A tryptophan on a loop is the most distinctive residue of this site, which is otherwise built mostly from helices. The target was E3 ubiquitin-protein ligase CHIP-like isoform X2, from Protostomia, and the binder was a 67-residue helical minibinder. All structures and outcomes here were computed, and none was measured in an experiment.

Target sequence: MYSTANLTDKELKDQGNRLFTLWKYEDAVNCYTKAIIKNPNVPTYFTNRALCHLKTKRWEEACQDCRRALDMDPNLIKGHFFLGQALLEMDNYDEAIKHLQRANDLAKEQKLNFGDDISSQLRAARKKRWTVQEEKRIAQEIELQEEEH

Starting binder: EDKEKEEAIYEFAMDIQMLYPPEKALRPLKRLLKKMKKEGASDELIEYVKELIKIYEDYIEEEKKDQ

The two are predicted to dock like this:
Amino acid sequence: MYSTANLTDKELKDQGNRLFTLWKYEDAVNCYTKAIIKNPNVPTYFTNRALCHLKTKRWEEACQDCRRALDMDPNLIKGHFFLGQALLEMDNYDEAIKHLQRANDLAKEQKLNFGDDISSQLRAARKKRWTVQEEKRIAQEIELQEEEH
Amino acid sequence: EDKEKEEAIYEFAMDIQMLYPPEKALRPLKRLLKKMKKEGASDELIEYVKELIKIYEDYIEEEKKDQ
Repeated sequence: MYSTANLTDKELKDQGNRLFTLWKYEDAVNCYTKAIIKNPNVPTYFTNRALCHLKTKRWEEACQDCRRALDMDPNLIKGHFFLGQALLEMDNYDEAIKHLQRANDLAKEQKLNFGDDISSQLRAARKKRWTVQEEKRIAQEIELQEEEH
Repeated sequence: EDKEKEEAIYEFAMDIQMLYPPEKALRPLKRLLKKMKKEGASDELIEYVKELIKIYEDYIEEEKKDQ
């Protein structure tokens, strides 16, 4: 393996992709970061890094990268999909569902085979939001009963 | 030109890896390889996708050992 100092941003992204394939997410983050430094105007470098952050449970870092990518390309399926996943892990259900819904709509518009996985995650997110809302309603009902009687 | 087609195939192979859980990536990668051979993709790109398939086959086999 040779030094990364003379690599182009595209070569660095490709090296990050190889490391991602081998489950070496933190090393991939370093390569994608170097690619971003050389060319910060490529949305997919940010979504690639965001996914590595998701795999290493760095939810806020994943959100930041997804939002940066979406600022450049608001129709980027991976940007909405990964942002939705990170927000869901941070218990931000309403915003997570908004982005998962957008990713689902985009996948349908573009007729991509990945739509079933996105649809399944959207359904799971809606169920989780409902479960949390129901738990809060029950807890409030119990508290009110205890206060009145 | 064929360069743009080759880059699109590479990016699609990456999308499979990024959007699918690892245990579900093998079948789409094999389907891609079959299409690439039919459409005459470069030997370099075909070998790359074969390498990906082997990596995911090894992953699935390692998961079976943990069962």

## Variant 1: Y56→Q

Binder Y56, in helix 3, rested against that tryptophan, target W23. Consider Y56→Q, which was predicted to worsen binding greatly. The glutamine found no steady partner, and a new hydrogen bond from binder Y20 to the backbone of target N113 did not compensate. A flexible amide probably could not replace the tyrosine's fit against the indole ring. The starting design remained the running best.

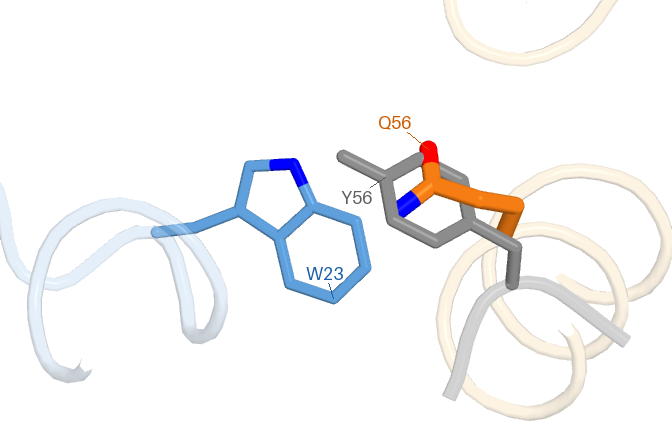
Y56→Q beside target W23, with the old side chain gray, the new one orange and target residues blue. Throughout, dashed lines are the polar contacts of just the one model drawn; the text follows the consensus of the predictions, so the two can differ.

## Variant 2: L19→F

Binder L19, in helix 1, nestled among target K78, F81, F82 and F114. Engineered into the running best, L19→F loosened predicted binding sharply. The ring kept target F81 and F114 and reached I118, but left K78 and F82. Binder Y10 and Q17 also lost their hydrogen bonds to target N17 and T21. Despite new contacts with target F20, the extra bulk seems to have seated the helix less well.

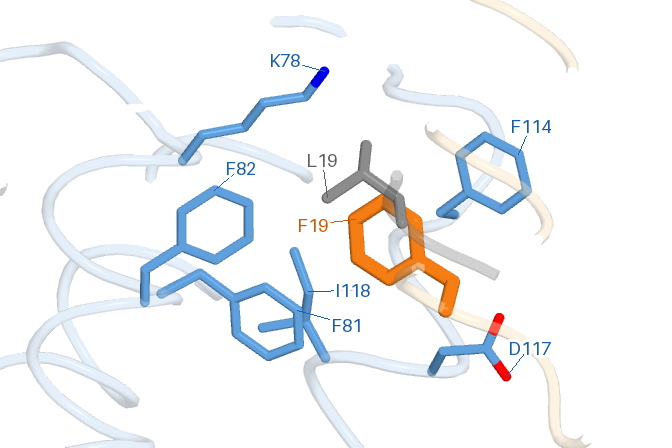
L19→F among target K78, F81, F82, F114, D117 and I118.

## Variant 3: Y56→W

This mutation enlarged binder Y56, the helix 3 ring lying against target W23. It seemed from the model that the variant bound far less strongly than the running best. The new tryptophan still touched target W23, but binder P22 no longer did. Since glutamine also fared badly, tyrosine's particular shape probably mattered, beyond simply being aromatic.

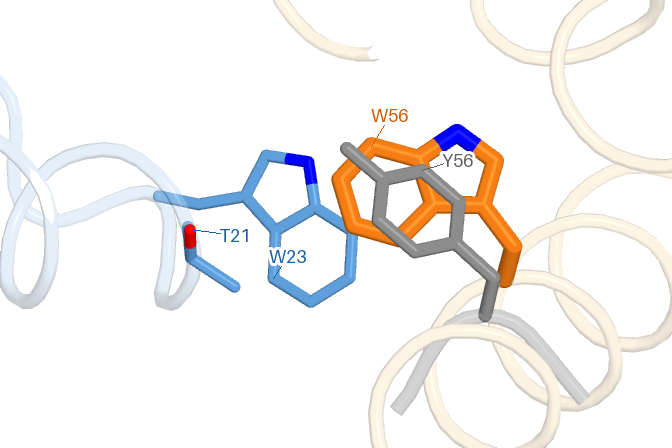
Y56→W with target T21 and W23.

## Variant 4: Q17→M

Binder Q17, in helix 1, both touched target T21 and hydrogen-bonded to it. Consider Q17→M, which worsened computed binding. Methionine kept the packing but lost the hydrogen bond, and contacts gained elsewhere did not make up for it. The threonine hydroxyl likely preferred a polar partner.

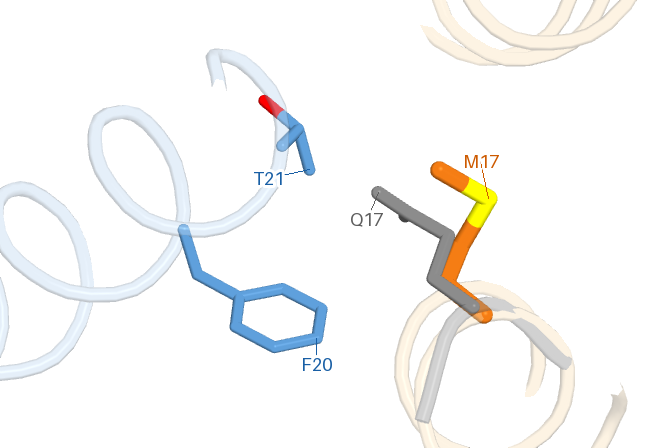
Q17→M near target F20 and T21.

## Variant 5: M14→S

Binder M14, in helix 1, lay against target N17. Built into the running best, M14→S weakened predicted binding severely. The binder could not be placed reliably, so there were no new contacts to interpret. Serine may simply have been too small to fill the methionine's space.

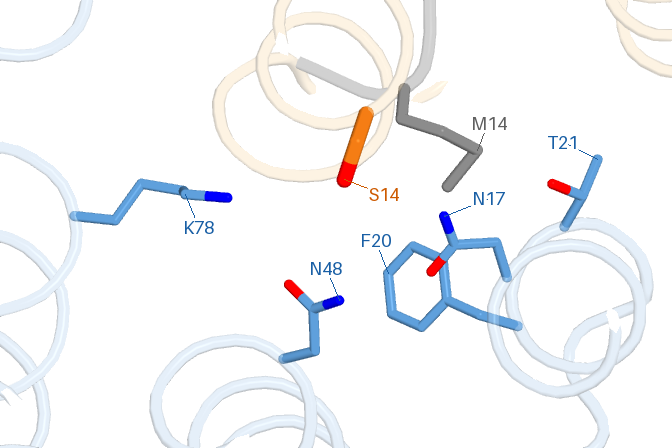
M14→S with target N17, F20, T21, N48 and K78.

## Variant 6: E7→R

This mutation reversed the charge of binder E7, in helix 1, which formed salt bridges with target K10 and K13. The variant appeared in the model to bind more strongly than the running best. Arginine paired with target D14 instead, although it sat near the positive K13, and binder F12 gained contact with target F114. The new pairing may have settled the helix more favorably. E7→R was carried forward.

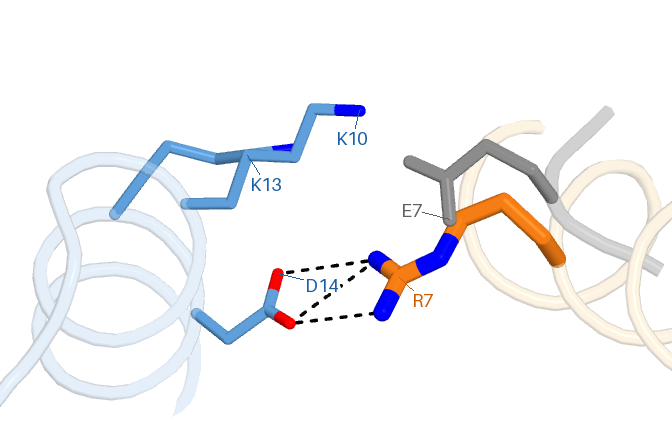
E7→R beside target K10, K13 and D14.

## Variant 7: I55→S

In the new running best, binder I55 in helix 3 leaned on target W23. Take I55→S, which was predicted to make binding much worse. Serine hydrogen-bonded to the tryptophan, while binder F12 came away from target F114. A polar bond was apparently a poor exchange for nonpolar cover over the indole.

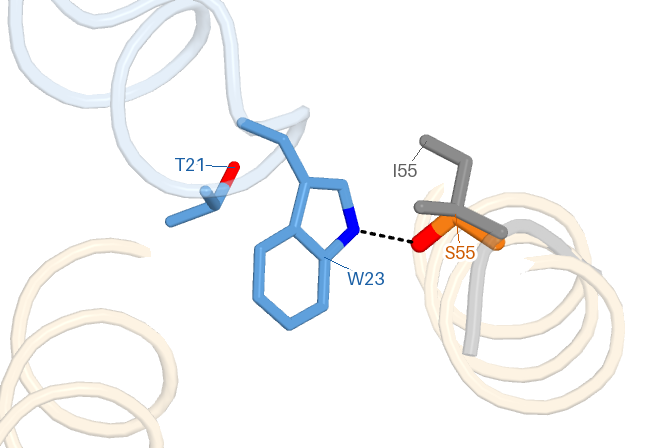
I55→S near target T21 and W23, with the old binder laid onto the new pose.

## Variant 8: F12→M

Binder F12, in helix 1, touched target F114. Engineered into the running best, F12→M greatly loosened modelled binding. Methionine made no lasting target contact, and binder P22 and Y56 both lost target W23. The rigid ring may have helped hold an orientation on which distant contacts depended.

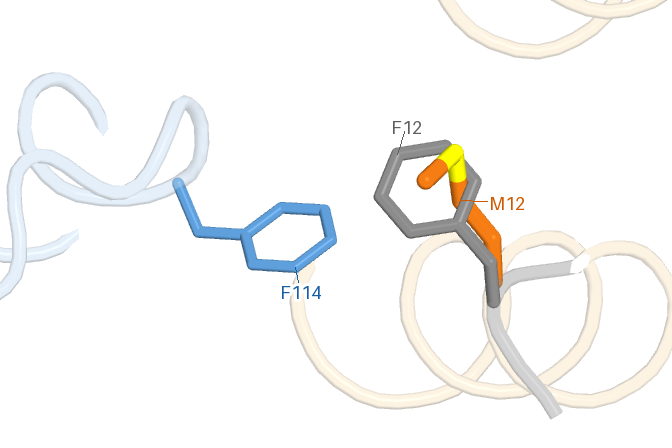
F12→M beside target F114.

## Variant 9: M18→A

This mutation shortened binder M18, which reached from helix 1 to target F20, N48 and L51. It seemed from the prediction that the variant bound far less strongly than the running best. Alanine touched target L51 and F82 but not F20 or N48, and binder Q17 lost its hydrogen bond to target T21. The long side chain probably filled a recess that a methyl group could not.

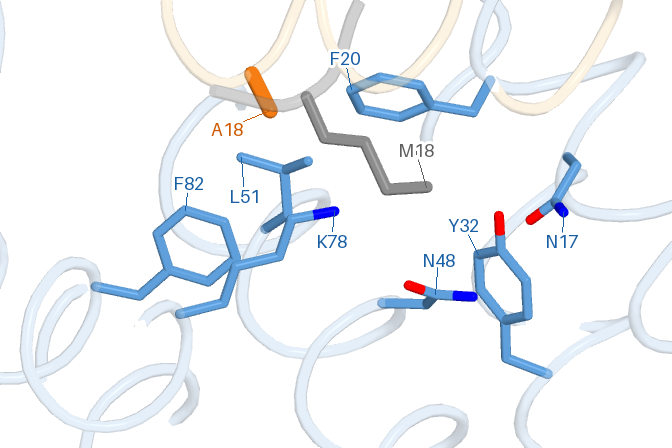
M18→A among target residues including F20, N48, L51 and F82.

## Variant 10: M14→F

Binder M14 still rested on target N17 from helix 1. Consider M14→F, which was computed to worsen binding greatly. As with serine, no trustworthy bound arrangement emerged, so contacts could not explain the result. One possibility is that a rigid ring could not fit where methionine could bend.

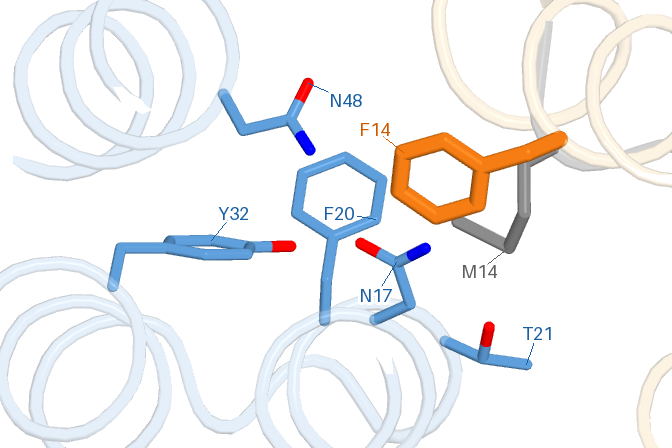
M14→F with target N17, F20, T21, Y32 and N48.

## Variant 11: L19→F alongside R7

With R7 now in the binder, L19 in helix 1 still contacted target K78, F81, F82 and F114. Introduced into this running best, L19→F again loosened predicted binding sharply. The binder shifted, leaving the ring against target F81, F114 and D117, and binder Q17 lost its bond to target T21. In both backgrounds phenylalanine gave up target K78 and F82, suggesting that this patch suited leucine's smaller, branched shape.

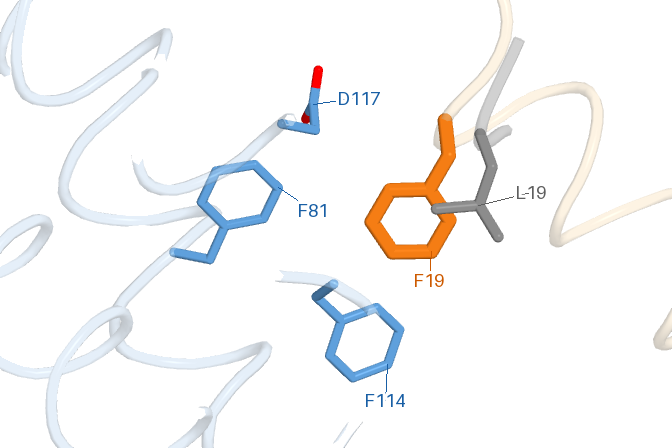
L19→F near target F81, F114 and D117, with the old binder laid onto the new pose.

## Variant 12: M14→I

Here isoleucine replaced binder M14, the helix 1 residue lying on target N17. The variant appeared in the model to bind much less strongly than the running best. Isoleucine kept that contact, but binder F12 and D15 lost target F114, and binder L19 lost target F81. Branching near the backbone may have disturbed the helix's fit. Together with serine and phenylalanine, this pointed to a need for a long, flexible, unbranched side chain.

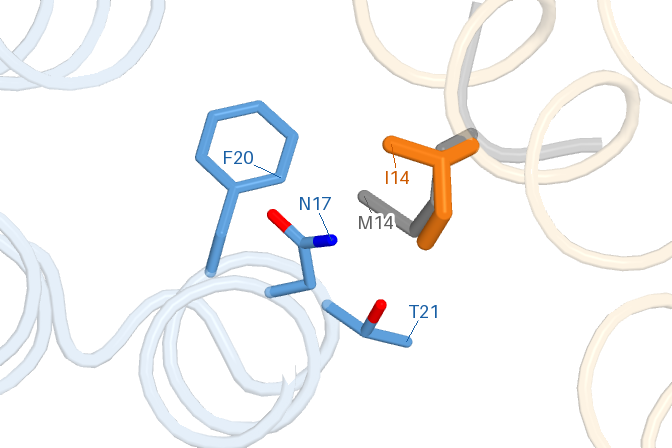
M14→I beside target N17, F20 and T21.

## Variant 13: K24→H

Binder K24, in helix 2, only grazed target D117. Take K24→H, which left predicted binding about the same. Histidine was just as marginal a contact, so this position probably contributed little. Binder F12 and D15 lost target F114 here too, a warning against blaming those losses alone for other outcomes. The mutation was not kept.

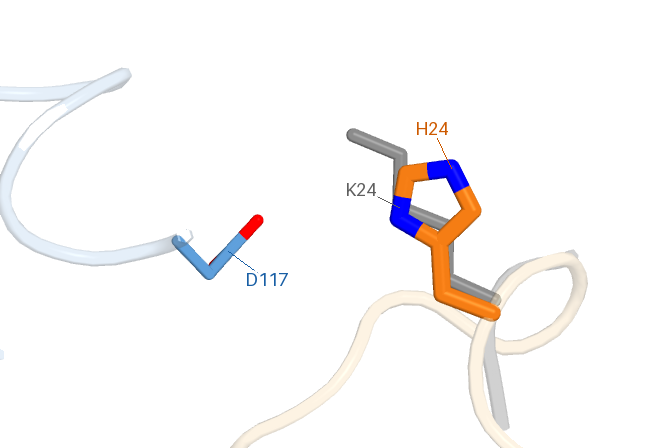
K24→H near target D117.

## Variant 14: L52→V

Binder L52, in helix 3, sat against target T21. Engineered into the running best, L52→V tightened predicted binding. Valine retained the threonine contact, and binder I55 now reached target L22 as well. The shorter side chain may have let helix 3 settle closer. L52→V joined E7→R in the running best.

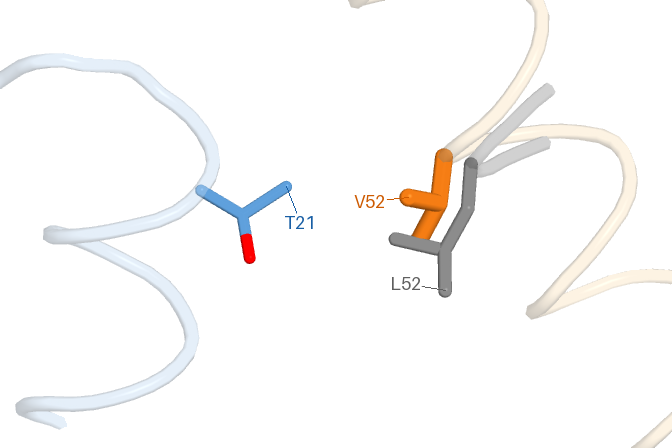
L52→V beside target T21.

## Variant 15: I55→L

This mutation moved the branch point of binder I55, in helix 3, which now touched target L22 and W23. It seemed from the model that the variant bound less strongly than the running best. Leucine kept only the tryptophan contact, while binder P22 lost target W23 and binder V52 lost target T21. Being nonpolar was apparently not enough without isoleucine's shape.

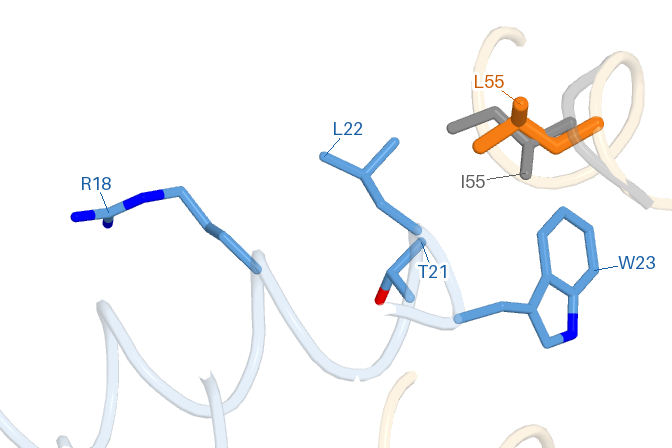
I55→L with target R18, T21, L22 and W23.

## Variant 16: P22→W

Binder P22, in helix 2, lay against target W23. Consider P22→W, which worsened computed binding. For all its size, the new side chain made no steady contact with the target. Proline's compact ring probably fitted beside the target indole in a way that a bulky one could not.

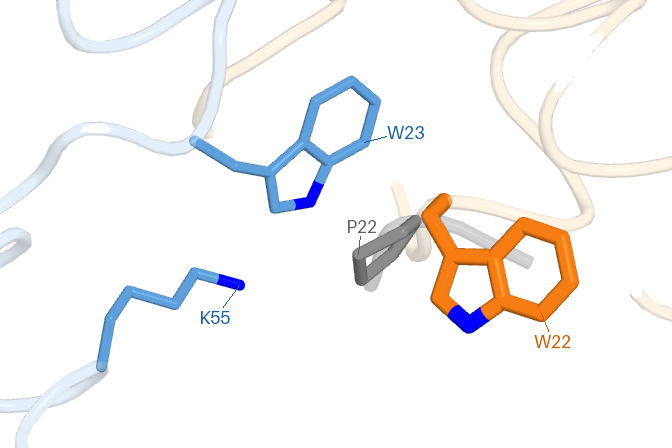
P22→W near target W23 and K55.

## Variant 17: D15→E

Binder D15, in helix 1, formed a salt bridge with target K78 and touched target F114. Built into the running best, D15→E weakened predicted binding severely. Glutamate lost the salt bridge and merely brushed the phenylalanine. The binder shifted, and its Y10 and Q17 lost their hydrogen bonds to target N17 and T21. With the charge unchanged, the extra methylene was the likely cause.

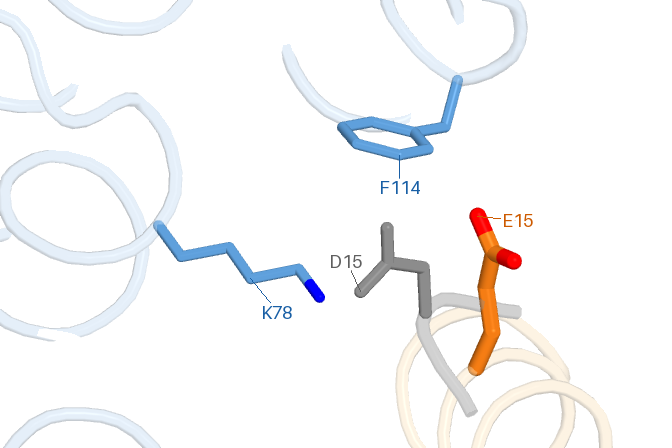
D15→E beside target K78 and F114.

## The final design and what the predictions favored

The overall best design carried E7→R and L52→V. It was predicted to bind better than the start, with a confidently modelled interface.

Final binder: EDKEKERAIYEFAMDIQMLYPPEKALRPLKRLLKKMKKEGASDELIEYVKEVIKIYEDYIEEEKKDQ

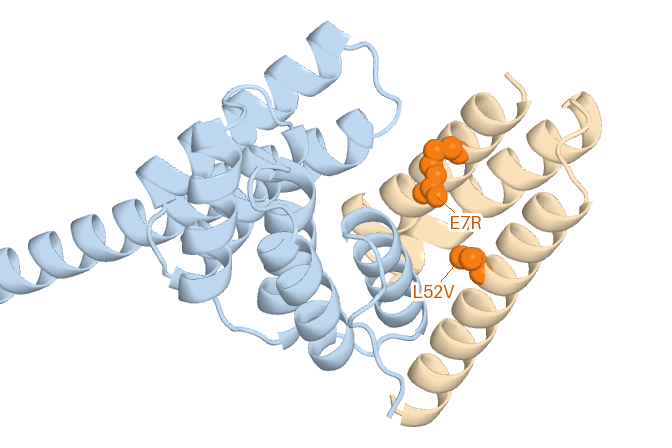
The final complex, with the target pale blue, the binder pale orange and the side chains from E7→R and L52→V as orange spheres.

Along binder helix 1, the predictions favored closely fitted side chains: flexible methionines at 14 and 18 against target N17, F20, N48 and L51, leucine at 19 in the target's phenylalanine cluster, and an aromatic ring at 12 beside target F114. The preferred polar partners were arginine at 7 for target D14, a short acid at 15 for target K78, and a hydrogen-bonding amide at 17 for target T21.

Around target W23, they favored a snug enclosure of binder P22, I55 and Y56, joined by Y59, which was never varied. Nearby, a small branched residue at binder position 52 suited target T21, while the peripheral position 24 tolerated histidine.

The changes to avoid, by these predictions, were trimming the binder's 14, 18 or 55 to a stub, putting larger rings at 14, 19, 22 or 56, and assuming that a conservative swap was safe. D15→E, M14→I and I55→L all preserved the general chemistry and still weakened predicted binding.